# Editing an antibody Fv against a Rubritalea DUF2314 domain-containing protein

Target, a DUF2314 domain-containing protein from Rubritalea: MSEEEKYPYATLENDGYELDLIEAENRQKQGFLEEPIPADDERFAVEEGDIVKLVFHYAKPFKVEGKSHSLEHMWAVVTNTDDGIIVGYLDNQPQYTKLLTPGQEINFHPEHIIAIWRGE

Starting Fv, numbered sequentially along each chain: VH: DVQLVESGGGLVQPGGSRKLSCAASGFTFSNAEMHWVRQAPEMGLEWVAYISLSGKKTYYGDTVKGRFTISRDNPKNTLFLQMTSLRSEDTAMYYCARDGIEDGVLLFGMDYWGQGTSVTVSS VL: NIMLTQSPSSLAVSAGERVTMSCKSTQSRASSPNAEERLAWYQQKPGQSPKLLIYWVSYRYSGVPDRFTGSGSGTDFTLTINSVQPEDLAVYYCHQQDNPSTFGGGTKLEIK

Co-folded model of the target and the binder:
Amino acid sequence: MSEEEKYPYATLENDGYELDLIEAENRQKQGFLEEPIPADDERFAVEEGDIVKLVFHYAKPFKVEGKSHSLEHMWAVVTNTDDGIIVGYLDNQPQYTKLLTPGQEINFHPEHIIAIWRGE
Amino acid sequence: DVQLVESGGGLVQPGGSRKLSCAASGFTFSNAEMHWVRQAPEMGLEWVAYISLSGKKTYYGDTVKGRFTISRDNPKNTLFLQMTSLRSEDTAMYYCARDGIEDGVLLFGMDYWGQGTSVTVSS
Amino acid sequence: NIMLTQSPSSLAVSAGERVTMSCKSTQSRASSPNAEERLAWYQQKPGQSPKLLIYWVSYRYSGVPDRFTGSGSGTDFTLTINSVQPEDLAVYYCHQQDNPSTFGGGTKLEIK
């Protein structure tokens, strides 16, 4: 084990993407989300098999209809919640990057969750 | 060296019970979601049951729901299918299958299958 | 539940020919938001257990020859074998992984 404990989440510098917190909160305040971000008691209570939505922020922007964007919303299936770090597998085919593949392991924190799938 | 070996099949009378086992080796069993799939003679594949890594989440095909129970013993690297209230239409080859994982990437596809164990429900 | 319909039920071709087979899903409620994209193809040769060919619609499983390609979106999916070989004699099944998961009825491929 190294002297420094490894930061468990993706970073723009090392991975070309990171999970976003700030943009999701801003969009909720502006009324752009169809559903409010789940309360902390829900986000901290996710368990194996739950399906959650995350915001992926890419270092390299992409264009949609001439406008520059850097965020993609994708789902993950929770597999482990031990140790305060949520592990899940990406449950989307990424549309705007080749840095990620379906089924890839994603480490995230409850505060990264912007939606929980209700199965309906 | 991934291996899945089913056992516990055989002849059983209608209304009877049978417990199938699947011994796993060559991979970290507790890191793989598992399935049972069956195939009646000269027929196609029918998915039977799914179990999550911890065993806490299970799902069943409509034809077996309420009669079959999937379970796993992760320390012993063993998957089980408890079958009850057996009917003639349950006659099939029963396969256990691993939901695939390669280098930490879940495939959402069953990449290793056992050779199967045969269950015949007949009076 | 999602149901899968495969066509044709069987076909016979000469070695070297291009083969295309279809898998169509119903538009029923799924238990996960992307269940349709969890579409896989399996090959079952006579007397053998099934083998994974394709996952996530179009990703080839390790060791699968590049003559096998998966494609499709929405409810319509296709397995293509660009130049069929004698060893490709098998039944081919599509499968979607939802809760419950579902297999198609299969397409039997014979080599003339």

All structures and effects of edits here are computed predictions, not measurements.

## Round 1: VH Ser54 to Gly, VL Ser32 to Gly

Problem: Do these edits leave the target bound more firmly than the starting design, our first parent, does?

Solution: No, far less firmly, the prediction says. In CDR-H2, VH Ser54 hydrogen-bonds to target Glu48 through both backbone and side chain, while VL Ser32 in CDR-L1 only grazes target Ile51 and Trp117. The variant has no reliable pose. Glycine removes a hydroxyl and may loosen each loop, but neither edit can be blamed alone.

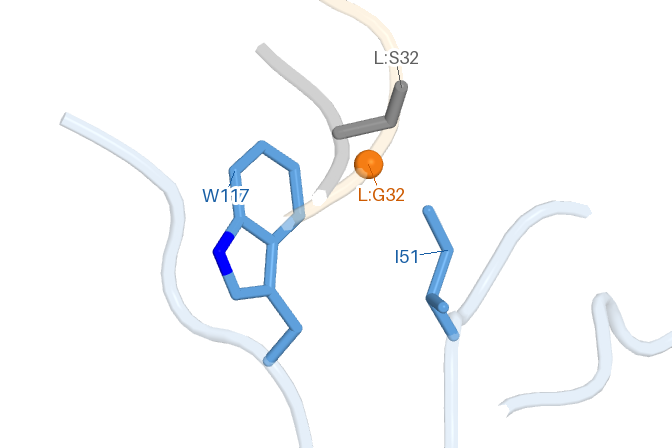
VL Ser32 to Gly near target Ile51 and Trp117, with the old side chain gray, the new orange and target residues blue. Throughout, dashed lines are the polar contacts of just the one model drawn; the text goes by what most predictions agree on, which may be fewer bonds.

## Round 2: VL Pro33 to Met

Problem: Is this edit positive, negative or null for affinity?

Solution: Strongly negative, by prediction. VL Pro33 rests against target Ile51, Trp75 and Trp117, and with methionine no dependable pose emerges. Both residues are nonpolar, so proline's compact, rigid ring is probably what suits this patch.

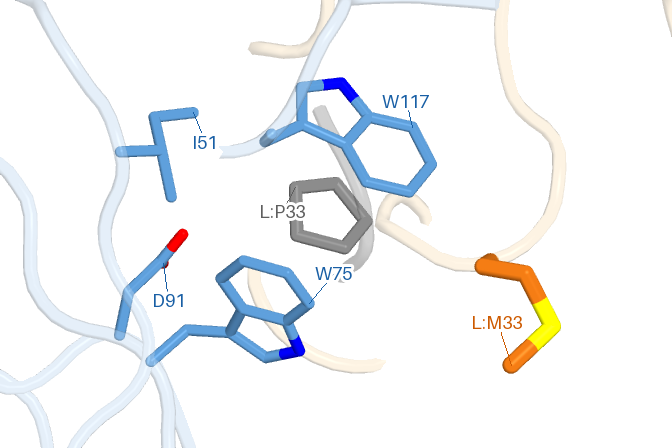
VL Pro33 to Met, laid onto the parent's pose, near target Ile51, Trp75 and Trp117.

## Round 3: VH Gly104 to Ser, VL Asn34 to Arg, VL Trp56 to His

Problem: Are these edits enhancing, neutral or detrimental?

Solution: Highly detrimental to predicted affinity. VL Asn34 hydrogen-bonds to target Asn92 and the Asp91 backbone, VL Trp56 in CDR-L2 lies against both and Pro102, and VH Gly104 brushes the target around Gly103. The variant's placement is uncertain. Arginine may be too long for those bonds, and histidine covers less surface, though the effects cannot be separated.

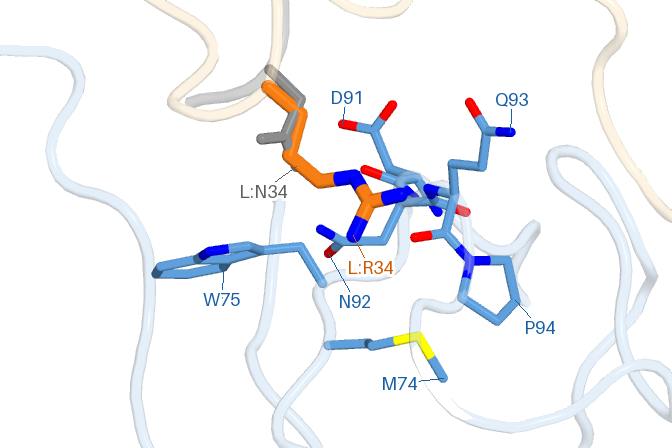
VL Asn34 to Arg, laid onto the parent's pose, near target Asp91, Asn92 and Gln93.

## Round 4: VL Ala30 to Lys, Glu37 to Asn, Arg38 to Tyr

Problem: Does this CDR-L1 combination improve binding, or is it a liability?

Solution: It is a predicted liability. VL Ala30 and Glu37 make only glancing contact, but VL Arg38 forms a salt bridge with target Asp91. No trustworthy pose results. Uncharged tyrosine cannot keep that bridge, making it the likeliest cause.

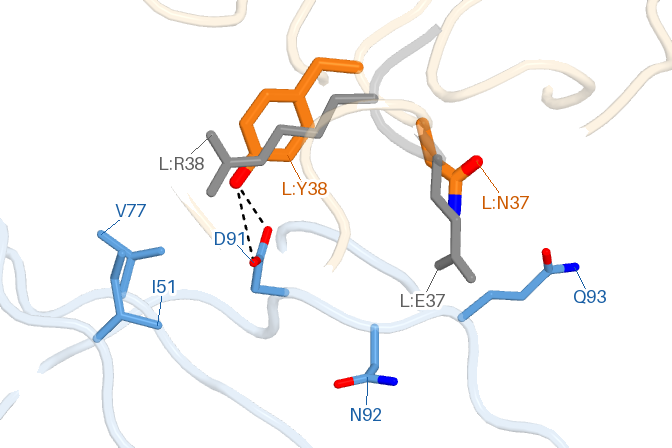
VL Arg38 to Tyr and Glu37 to Asn near target Asp91, Asn92 and Gln93.

## Round 5: VH Leu53 to Ser, VL Arg38 to Tyr

Problem: Should this be considered a gain-of-binding variant?

Solution: No, it loses much of its predicted binding and has no settled pose. Again the positive partner for target Asp91 disappears. VH Leu53 bonds to target Glu48 through its backbone, which serine could also do, so the contacts do not explain why this pair fares so badly.

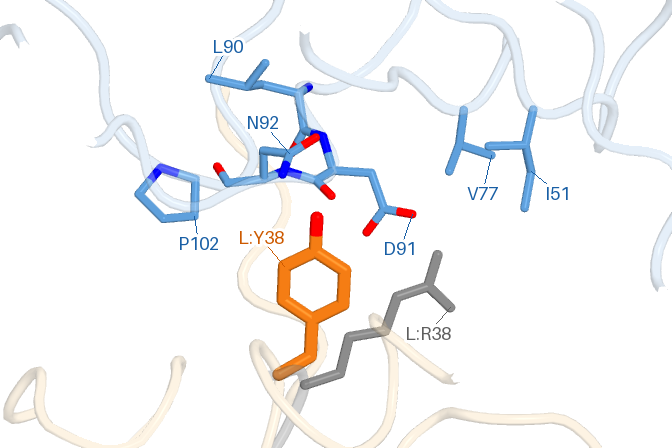
VL Arg38 to Tyr, laid onto the parent's pose, near target Val77, Asp91 and Asn92.

## Round 6: VH Leu106 to His

Problem: Does this edit hold the target more firmly than the parent does?

Solution: Yes, far more firmly in the prediction. In CDR-H3, VH Leu106 packs against target Tyr89 and shares a backbone hydrogen bond with Gly103. Histidine keeps both, adds packing against Gly103 and hydrogen-bonds to target Glu105. A flat ring with polar nitrogens seems to suit a site that is both aromatic and acidic. This becomes the parent.

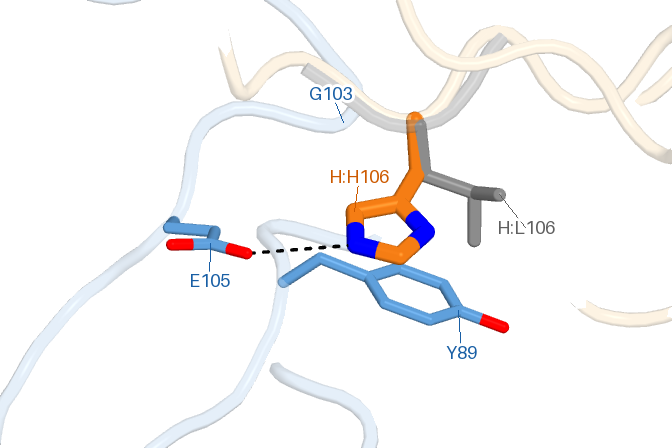
VH Leu106 to His beside target Tyr89, Gly103 and Glu105.

## Round 7: VH His106 to Asp, VL Ser31 to Tyr

Problem: Does this pair rate as positive, negative or null for affinity?

Solution: Most likely very negative, as modelled. VH His106's ring gives way to an acid that would face target Glu105, and VL Ser31, whose backbone bonds to target Trp117, becomes bulky. With no credible pose, repulsion and crowding are both only plausible explanations.

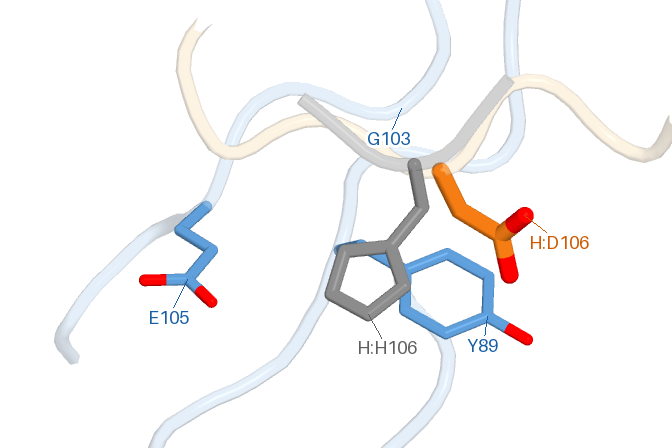
VH His106 to Asp, laid onto the parent's pose, near target Tyr89, Gly103 and Glu105.

## Round 8: VL Ala30 to Lys

Problem: Is this edit alone enhancing, neutral or detrimental?

Solution: Neutral for predicted affinity. VL Ala30 has no consistent contact, whereas lysine packs against target Glu120 and forms a salt bridge with it. That is the target's last residue, where a mobile, exposed ion pair may be worth little. The parent stays.

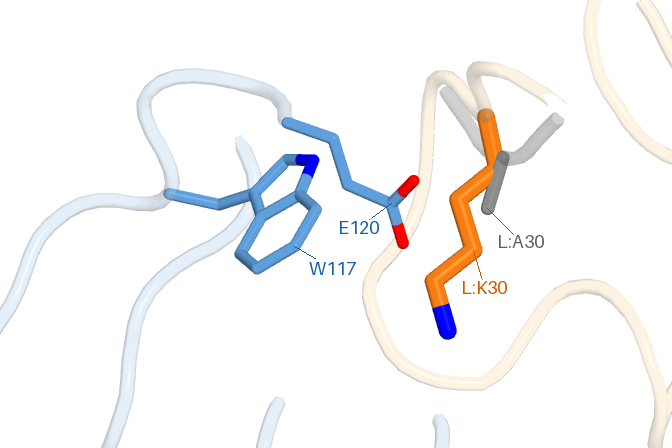
VL Ala30 to Lys near target Trp117 and Glu120.

## Round 9: VH Phe108 to Leu, VL Glu37 to Asn, VL Gln97 to Arg

Problem: Do these edits improve binding, or are they a liability?

Solution: They improve predicted binding. VH Phe108 packs against target Tyr89 and Asp91, and leucine keeps only Tyr89. VL Asn37 and Arg97 (CDR-L3) now lightly touch target Gln93 and Tyr89, respectively. Meanwhile VH His106 gains packing against target Glu105, and VL Trp56 against Tyr89. The neighbors may be settling closer, but no single edit earns the credit. All three carry forward.

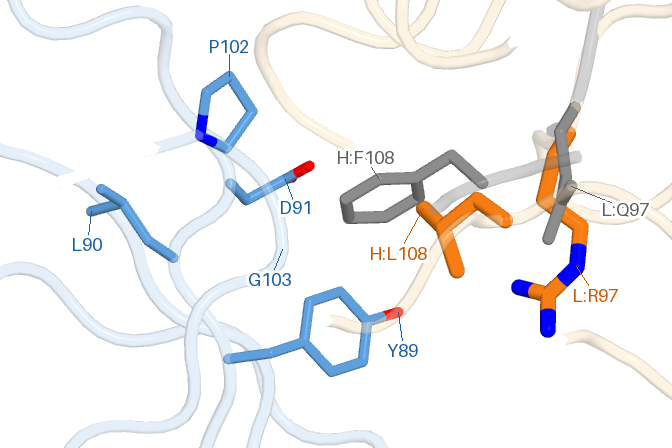
VH Phe108 to Leu and VL Gln97 to Arg near target Tyr89 and Asp91.

## Round 10: VH Ser52 to Thr, VL Arg38 to Ile, VL Arg97 to Phe

Problem: Does this count as a gain-of-binding variant?

Solution: No, predicted binding falls sharply. VH Thr52 keeps serine's hydrogen bond and packing with target Glu48, but VL Ile38 merely skims target Asp91, and VL Phe97 loses the light touch on Tyr89. The pose shifts, costing VH Ser54 its backbone bond to Glu48 and VL Trp56 its packing on Tyr89. The missing Asp91 salt bridge is again a suspect.

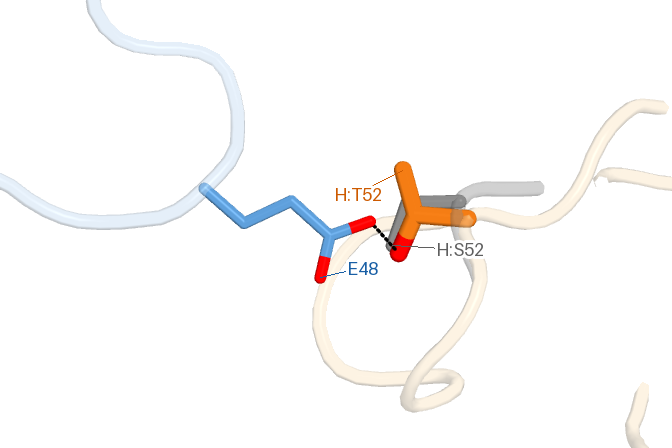
VH Ser52 to Thr beside target Glu48.

## Round 11: VH Ser52 to Pro

Problem: Is the target bound more firmly with this edit?

Solution: No, less firmly, as computed. Proline still packs against target Glu48 but lacks serine's hydrogen bond, and VH Ser54 loses its backbone bond too. VH Lys57 gains a bond to the Glu48 backbone, yet VH Glu33 now sits near that like charge. The target's acid appears to need its donors.

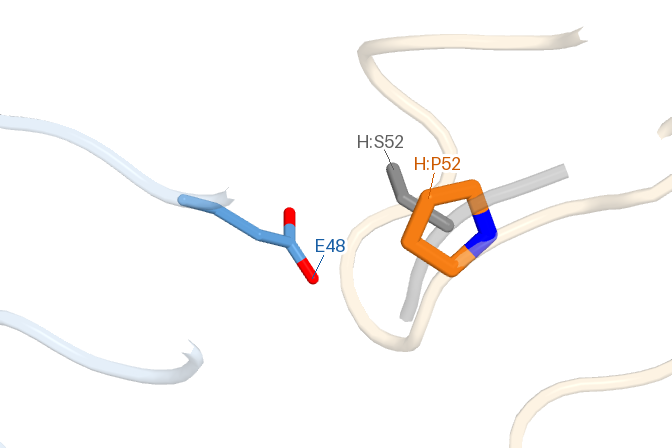
VH Ser52 to Pro beside target Glu48.

## Round 12: VL Ala30 to Lys, Ser31 to Thr

Problem: Is this pair positive, negative or null for affinity?

Solution: Positive, most likely, by prediction. VL Ala30 grazes target Trp117 and Gly119, while lysine makes a backbone hydrogen bond to Glu120. VL Thr31 keeps serine's faint contact with Trp117 and also brushes target Ile51. Lysine alone was neutral in an earlier parent, so threonine's methyl group or the changed background may matter. Both edits carry forward.

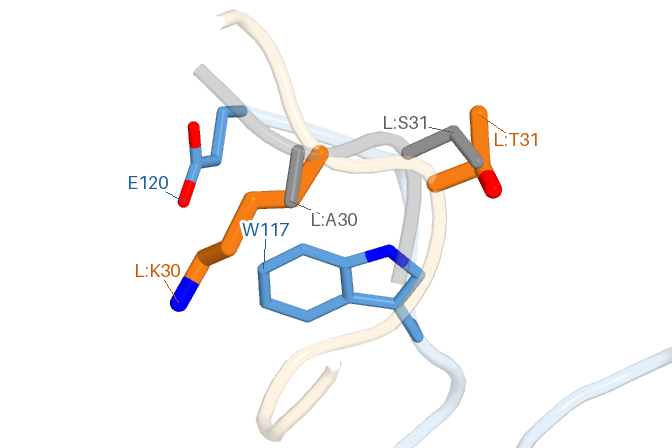
VL Ala30 to Lys and Ser31 to Thr near target Trp117 and Glu120.

## Round 13: VH Leu108 to Glu

Problem: Is this edit enhancing, neutral or detrimental?

Solution: Detrimental to predicted affinity. Glutamate keeps leucine's packing against target Tyr89 and even adds a hydrogen bond. Burying a charge, possibly near target Asp91, probably costs more than that bond returns.

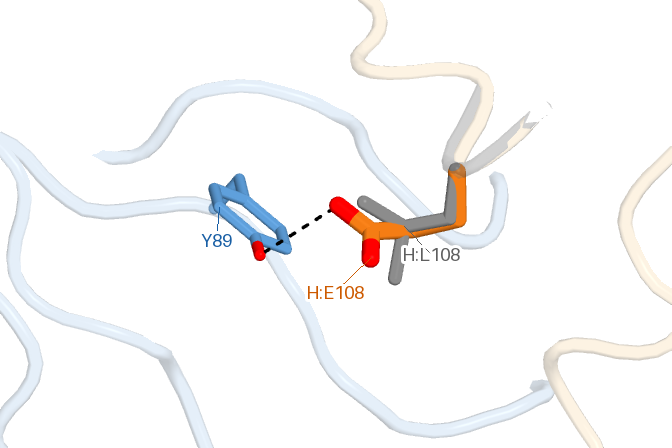
VH Leu108 to Glu beside target Tyr89.

## Round 14: VH His106 to Asn, VL Pro33 to Asp

Problem: Do these edits help binding, or are they a liability?

Solution: A liability, the prediction says. The Fv takes a different pose. VH Asn106 leaves target Tyr89, Gly103 and Glu105 for Gln93 and a backbone bond to Pro94. VL Asp33 leaves target Ile51, Trp75 and Trp117 and scarcely reaches Lys53 and His73. Losing both rings probably unseats the original arrangement.

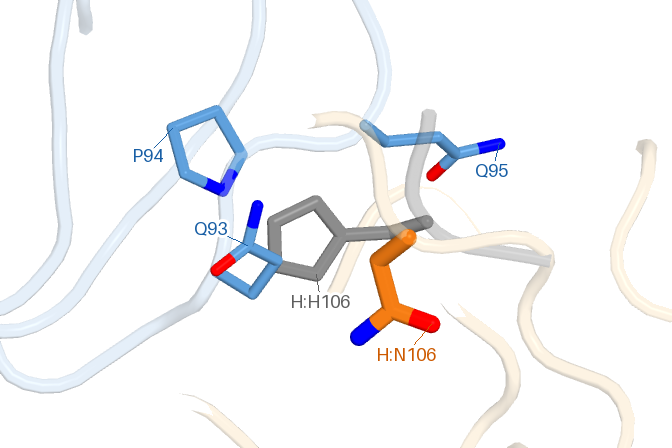
VH His106 to Asn near target Gln93, Pro94 and Gln95, with the parent laid onto the new pose.

## The resulting design

The best design comes from round 12, with a confidently modelled interface and far better predicted binding than the start. It carries VH His106 and Leu108, and VL Lys30, Thr31, Asn37 and Arg97.

Final sequence: VH: DVQLVESGGGLVQPGGSRKLSCAASGFTFSNAEMHWVRQAPEMGLEWVAYISLSGKKTYYGDTVKGRFTISRDNPKNTLFLQMTSLRSEDTAMYYCARDGIEDGVHLLGMDYWGQGTSVTVSS VL: NIMLTQSPSSLAVSAGERVTMSCKSTQSRKTSPNAENRLAWYQQKPGQSPKLLIYWVSYRYSGVPDRFTGSGSGTDFTLTINSVQPEDLAVYYCHQRDNPSTFGGGTKLEIK

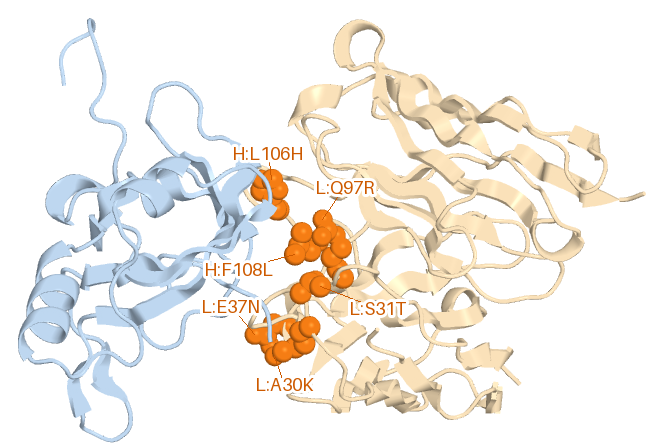
The final complex, target pale blue and binder pale orange, with changed side chains as orange spheres.

## What this target wants

The predictions favor histidine at VH 106, packing against target Tyr89 and bonding to Gly103 and Glu105, with a nonpolar neighbor at VH 108. They favor compact proline at VL 33 against target Ile51, Trp75 and Trp117.

Target acids are best met with donors and positive charges: VH Ser52 and Ser54 for Glu48, VH Lys57 for Glu47, and VL Arg38 and Asn34 for Asp91. VL Trp56 and Tyr59 cover target Pro102. Several of these preferences rest on combined edits or on contacts alone.

The predictions discourage acids at VH 106 and 108, replacing VL Pro33 or Arg38, and removing the hydroxyls around target Glu48. An extra hydrogen bond or salt bridge does not by itself ensure better predicted binding.